Engineer: The binder covers a mostly helical face of Ribonuclease P protein component 4, where hydrophobic side chains lie among charged ones.

The target sequence is: MRSRDKPDWQKKIAQERIDILFDLAKKELRKHPERSKRYVQLARKIGLRYNIRFSKEEKRKFCKSCNTLLVPGYTSEVRLDKKTHAMSIKCLECNTIYRYPYK

The starting nanobody is: EVQLLESGGGEVQPGGSLRLSCAASGFTFSSNLMSWYRQAPGKQREWVSTISIRGSTHYAESVKGRFTISRDNAKNTLYLQMSSLRAEDTAVYYCATPAGPAPGFDEEDFAYWGQGTLVTVKP

Structure prediction before any mutation:
Amino acid sequence: MRSRDKPDWQKKIAQERIDILFDLAKKELRKHPERSKRYVQLARKIGLRYNIRFSKEEKRKFCKSCNTLLVPGYTSEVRLDKKTHAMSIKCLECNTIYRYPYK
Amino acid sequence: EVQLLESGGGEVQPGGSLRLSCAASGFTFSSNLMSWYRQAPGKQREWVSTISIRGSTHYAESVKGRFTISRDNAKNTLYLQMSSLRAEDTAVYYCATPAGPAPGFDEEDFAYWGQGTLVTVKP
Repeated sequence: MRSRDKPDWQKKIAQERIDILFDLAKKELRKHPERSKRYVQLARKIGLRYNIRFSKEEKRKFCKSCNTLLVPGYTSEVRLDKKTHAMSIKCLECNTIYRYPYK
Repeated sequence: EVQLLESGGGEVQPGGSLRLSCAASGFTFSSNLMSWYRQAPGKQREWVSTISIRGSTHYAESVKGRFTISRDNAKNTLYLQMSSLRAEDTAVYYCATPAGPAPGFDEEDFAYWGQGTLVTVKP
């Protein structure tokens, strides 16, 4: 077994843990924002250890720069630019902007 | 303090059945995955089975179809139902759980181990 390959059963349990951590990050966001960031950070570390790539939808849930869970209207600002057919998501904690195509 | 205590081992005829239990205390049982390992005389300890936080079950190929792992979160107890036992299943069986909230599945990531319960399948 190559040192970086993990059995599929371990990856499935790691994915389950990642999902739980994002749920906890959401639950704790308003009352304990630093705990919420910690849960996102841990989920990312687990993903790296088990070579689990986040989907496009999952990557949009958090700020890659500061680990803030991105909630439109609360921790993030979403803008649509109809001229370029792009959506931008700005993390309000660290001001990093992410741009995605839409439609 | 984390404690894991296995029970239910014993002698059994080939083809027989046993149910192992692991009583857990000192941590939030329902928030941690639990595993069974076994060690036969003169051999390295080997993974047998794991049950996740959400209850998904996974088995080593050598026991698949014969062993069933389960947990009772209300009783803080892990189980291993063993059936169709064979001589090669003779071993000391250990329950184990990793340290902290992060998953780790390499043997070194399992910080807590029971003292083990002996299962002997007669020749």

Analyst: Every structure here, and every gain, loss or tie, is a computational estimate rather than a measurement. Numbering runs sequentially along each chain, with no antibody scheme.

Engineer: In the binder's CDR2, S52 rests on target I13 and hydrogen-bonds to E16. Is S52D a gain, a loss or neutral?

Analyst: A predicted loss, with no reliable pose. Aspartate probably repels the target's E16.

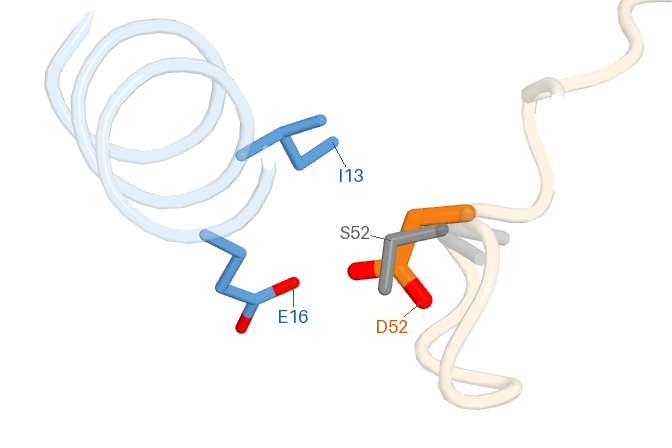
S52D beside target I13 and E16, with the old side chain gray, the new one orange and target residues blue. Here and below, any dashes link polar atoms that lie close in one sampled model; the text counts only contacts that most of the models share.

Engineer: Binder R54 contacts target E16 and I20 and salt-bridges D23, while F105 in CDR3 meets target W9, Q10, I13 and Y50. What does S52R/R54Q/F105R do to the interaction?

Analyst: It is predicted to loosen it greatly, leaving no dependable pose. Putting charge into hydrophobic surroundings may contribute, but no mutation is isolated.

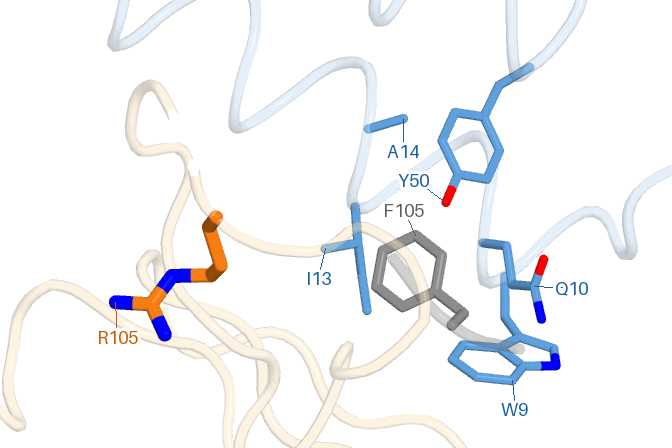
F105R, laid onto the earlier pose, with target W9, Q10, I13 and Y50.

Engineer: Binder T50 in CDR2 sits against target W9 and I13. How would T50Y fare?

Analyst: Likely worse than the start. The pose is uncertain, but tyrosine may be too large here.

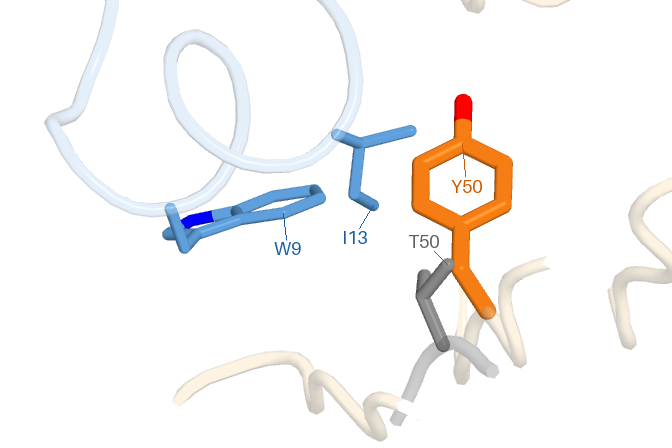
T50Y beside target W9 and I13.

Engineer: The backbone of binder P101, in CDR3, hydrogen-bonds to target R17. Any penalty from P101E?

Analyst: None predicted, and no bonus either. Glutamate only grazes target L42, and binder I53 leaves target R17. The binder's A102 and P103 backbones now bond to that arginine, perhaps compensating.

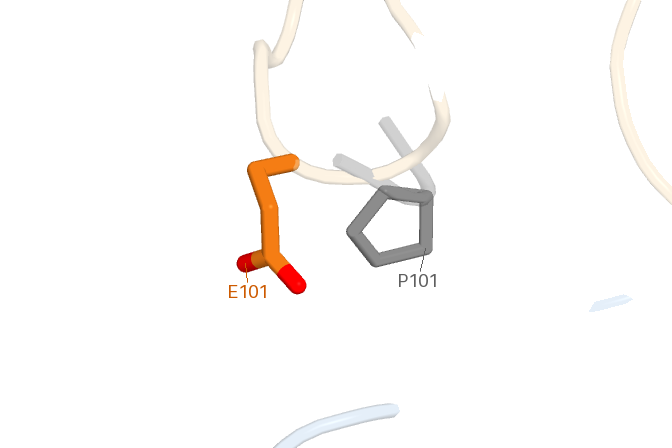
P101E, with the old binder laid onto the new pose and no target residue close enough to draw.

Engineer: Back at the threonine against target W9 and I13, is T50M a gain, a loss or neutral?

Analyst: A computed loss, without a trustworthy pose. Even a flexible hydrophobic side chain seems hard to accommodate.

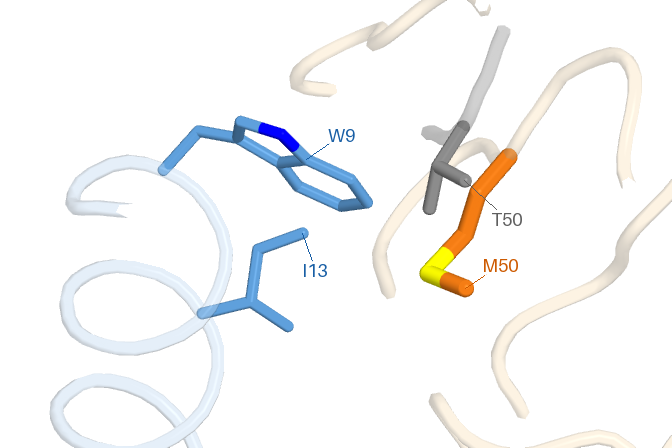
T50M beside target W9 and I13.

Engineer: Binder H58 in CDR2 also lies against target W9 and I13. What does T50M/S52H/H58V do?

Analyst: It sharply weakens predicted binding, and the pose is unresolved. T50M is unfavorable alone, and the other two may further disturb the fit.

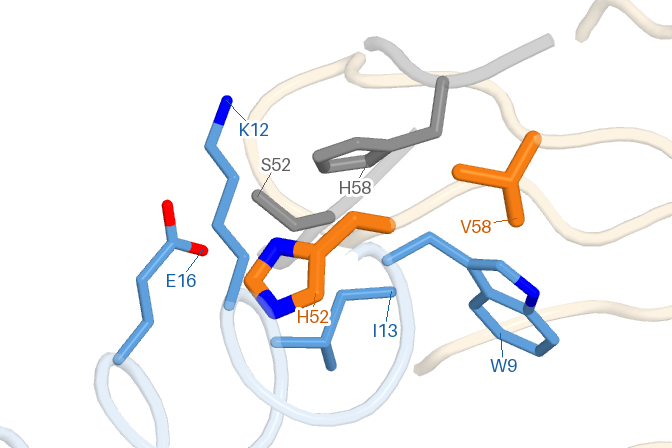
S52H and H58V with target W9, K12, I13 and E16.

Engineer: Binder I53 in CDR2 touches target R17 and I20, and its backbone bonds to E16. How would I53F fare?

Analyst: Likely better, and it becomes the working design. Phenylalanine keeps those contacts and reaches target I13, as does binder L33 in CDR1. The ring plausibly covers more hydrophobic surface.

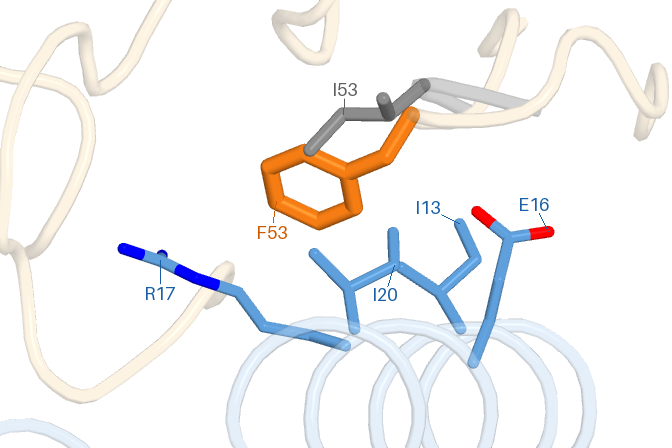
I53F with target I13, E16, R17 and I20.

Engineer: Binder H58 meets target W9 and I13, P101 now just brushes target L42, and F110 in CDR3 has no steady contact. Any penalty from H58Y/P101I/F110M?

Analyst: None; it's a predicted bonus, and all three carry forward. Their contacts are essentially unchanged and don't explain the gain. Tyrosine may suit target W9 better, but its share is unknown.

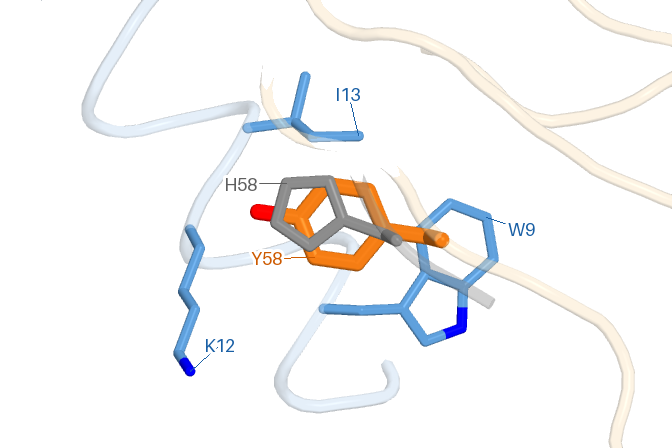
H58Y with target W9, K12 and I13.

Engineer: Binder F53 and Y58 both touch target I13, while D106 in CDR3 salt-bridges target K6 and R49 and bonds to Q10. How would you label F53Q/Y58L/D106L?

Analyst: A large predicted loss. Binder L58 keeps its neighbors, but Q53 retains only target I20, and L106 trades its polar bonds for packing against target W9 and Q10. New contacts elsewhere apparently cannot compensate.

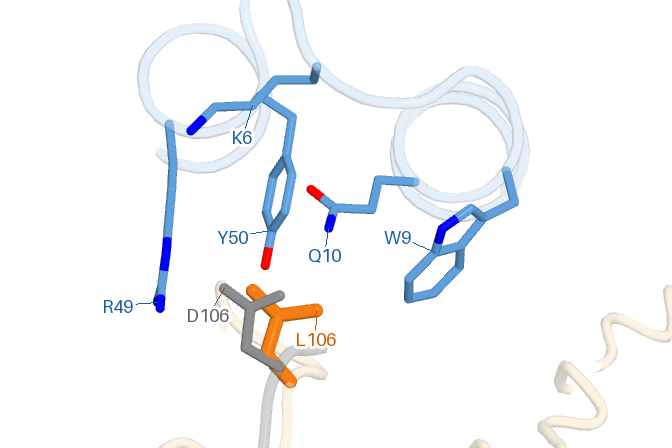
D106L with target K6, W9, Q10 and R49.

Engineer: Binder T50 now skims target W9 and I13, S52 bonds to target E16, and the G100 backbone in CDR3 bonds to target R17. What does T50S/S52M/G100S do?

Analyst: It greatly loosens the modelled interaction. Binder S50 still only skims, S100 loses contact, and M52 presses on target E16 and R17 without the hydrogen bond. Binder F53 loses most of its contacts, possibly crowded out by methionine.

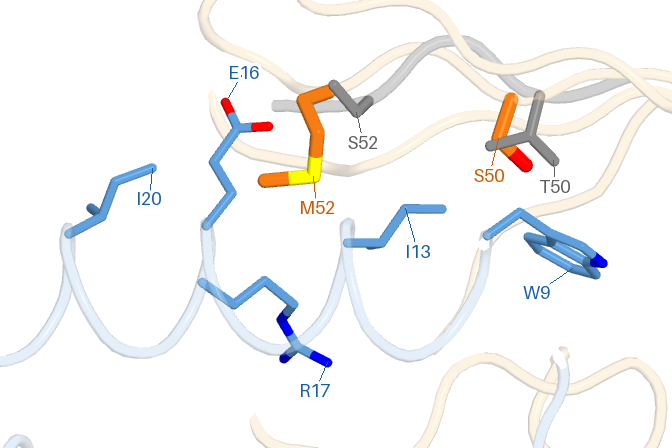
S52M and T50S with target W9, I13, E16 and R17.

Engineer: Binder F53 covers target I13, R17 and I20, P103 grazes the helix around target I46, and F105 meets target I13, A14, R17 and Y50. How would F53I/P103S/F105L fare?

Analyst: Likely better, so this becomes the working design. Binder I53 packs only against target I20, but the S103 and I101 backbones bond to target R17, and the L105 backbone to target Q10 and Y50. CDR3 may settle more snugly, although D106 loses target R49. No single mutation can take the credit.

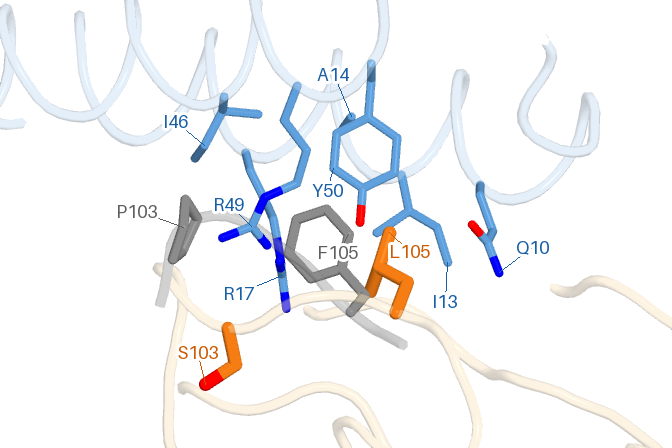
F105L and P103S with target Q10, I13, R17 and Y50.

Engineer: Binder S52 still hydrogen-bonds to target E16. Any penalty from S52N?

Analyst: Yes, a large predicted one. Asparagine keeps that bond and touches target I13, but binder I53 and R54 lose their backbone bonds to target E16. A little extra bulk seems to disrupt the loop's hold, despite a new bond from binder S56.

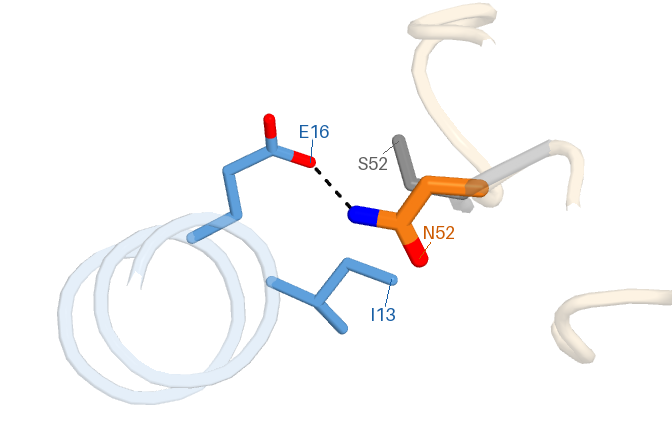
S52N beside target I13 and E16.

Engineer: Binder R54 holds target E16, I20 and D23, G100 brushes target R17, and L105 bonds to target Q10 and Y50. Is R54V/G100S/L105P a gain, a loss or neutral?

Analyst: An expected loss. Valine touches only target E16, and serine makes no steady contact. Proline lies against target W9, Q10 and I13 without either backbone bond. The missing salt bridge and hydrogen bonds could both matter.

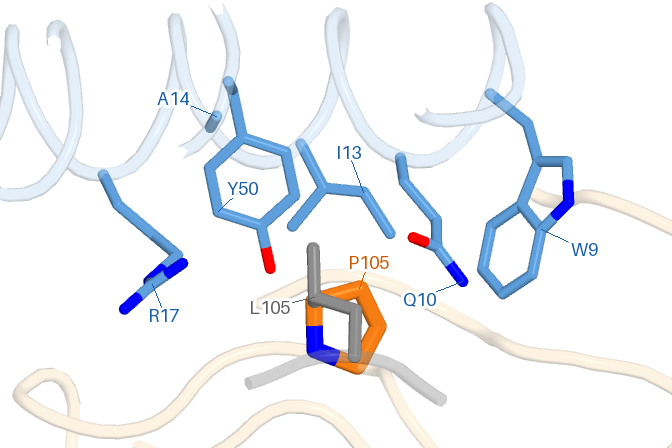
L105P with target W9, Q10, I13 and Y50.

Engineer: What does R54Y do alone, replacing the arginine paired with target D23?

Analyst: It loosens the predicted interaction. Tyrosine still rests on target E16 and I20, but the salt bridge goes, as do the backbone bonds from binder positions 53 and 54. Packing alone appears insufficient.

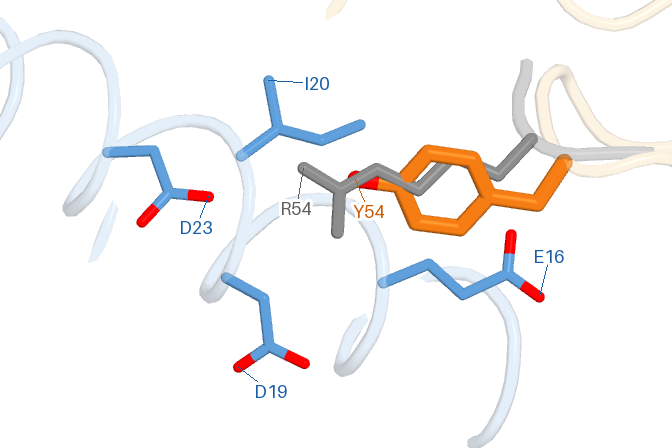
R54Y with target E16, D19, I20 and D23.

Engineer: Binder I101 and S103 bond to target R17, I101 also covers target I20 and L21, and L105 bonds to target Q10 and Y50. How would I101Q/S103W/L105I fare?

Analyst: Likely far worse. Glutamine hardly reaches target R17, tryptophan leans on target I46, and isoleucine packs without backbone bonds. Binder D106 and D109 gain salt bridges to target R49, apparently too little to offset the lost bonds and hydrophobic cover.

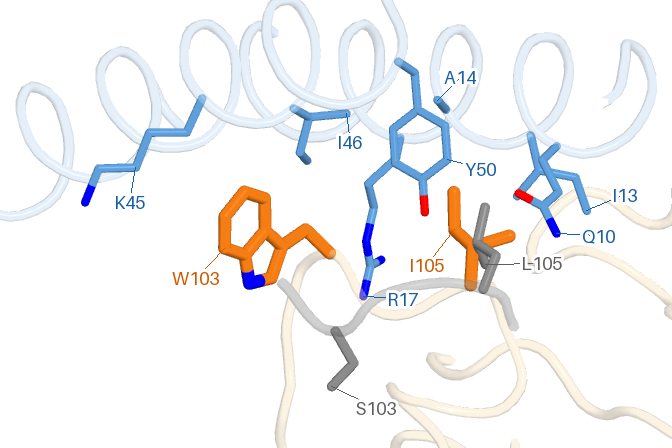
L105I and S103W with target Q10, R17, I46 and Y50.

Engineer: Binder T50 now rests on target W9. Any penalty from T50D?

Analyst: Yes, a heavy computed penalty, with no credible pose. Burying a charge beside tryptophan is probably costly.

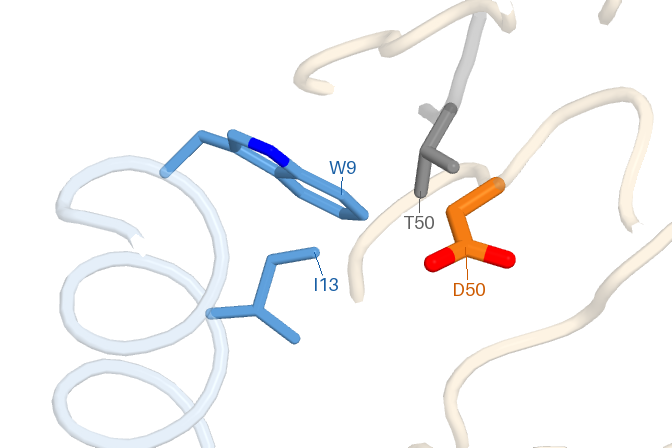
T50D beside target W9 and I13.

Engineer: Binder S52 and R54 bond to target E16, and L105 to target Q10 and Y50. How would you label the S52G/R54G/L105F mutant?

Analyst: A large predicted loss. Phenylalanine packs broadly and keeps the bond to target Y50, but the glycines give up nearly all contact, and binder I53 loses its bond to target E16. A stripped, more flexible CDR2 is a plausible cause.

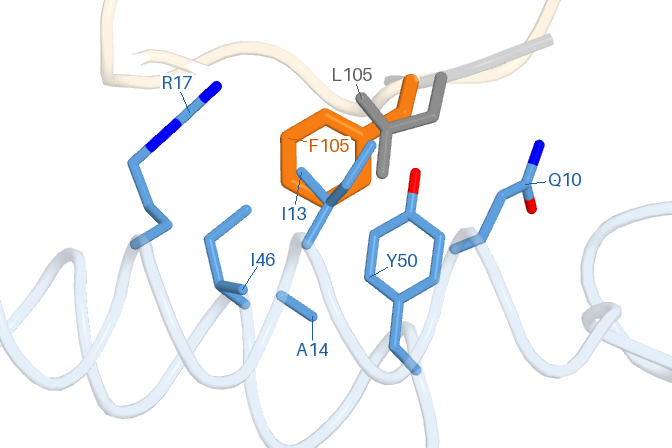
L105F with target I13, A14, R17, I46 and Y50.

Engineer: Binder S52 bonds to target E16, Y58 covers target W9, K12 and I13, and I101 covers target R17, I20 and L21. What does S52G/Y58W/I101T do?

Analyst: It weakens expected binding severely. This mutant has no reliable pose, so contacts cannot tell us why.

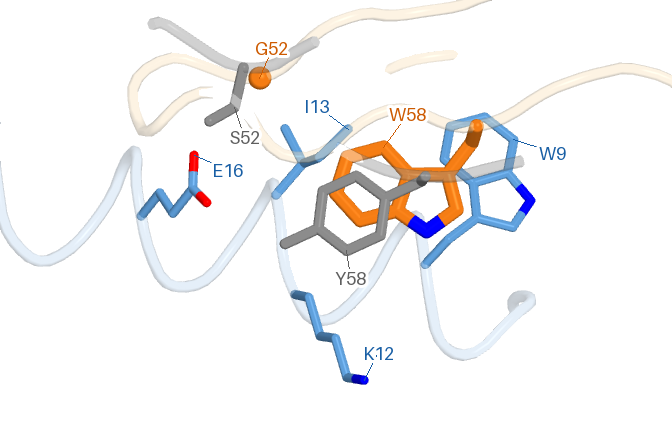
Y58W and S52G with target W9, K12, I13 and E16.

Engineer: Which design comes out best overall?

Analyst: The one carrying H58Y/P101I/P103S/F105L/F110M, with position 53 back at isoleucine. It is predicted to bind far better than the start, with a confidently modelled interface.

Its sequence is: EVQLLESGGGEVQPGGSLRLSCAASGFTFSSNLMSWYRQAPGKQREWVSTISIRGSTYYAESVKGRFTISRDNAKNTLYLQMSSLRAEDTAVYYCATPAGIASGLDEEDMAYWGQGTLVTVKP

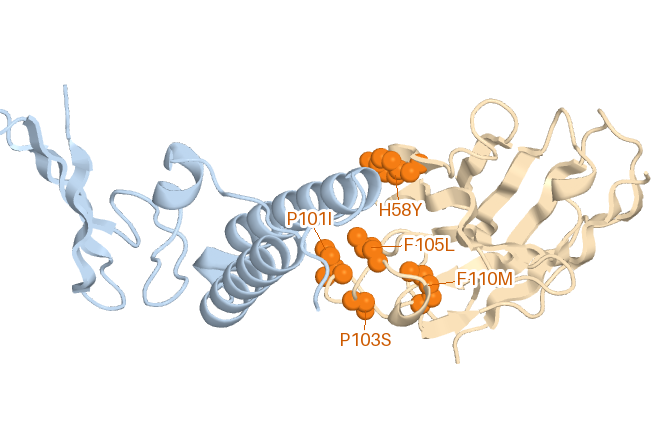
The final complex, with the target pale blue, the binder pale orange and side chains that differ from the start as orange spheres.

Engineer: What does this target want from a binder?

Analyst: The predictions favor a CDR2 fitted closely around target E16, with a small serine at 52, backbone bonds from 53 and 54, a hydrophobic side chain at 53, and arginine at 54 reaching target D23. Binder L33, T50, Y58 and framework W47 together cover the hydrophobic patch at target W9 and I13.

In CDR3, they favor hydrophobic I101 and L105 alongside S103, with backbone bonds to target R17, Q10 and Y50, and an acidic D106 facing target K6. These preferences rest on combined mutations, so they are less certain individually. The predictions argue against bulk or charge at binder position 50, replacing the serine at 52 or the arginine at 54, and trading backbone hydrogen bonds for extra packing.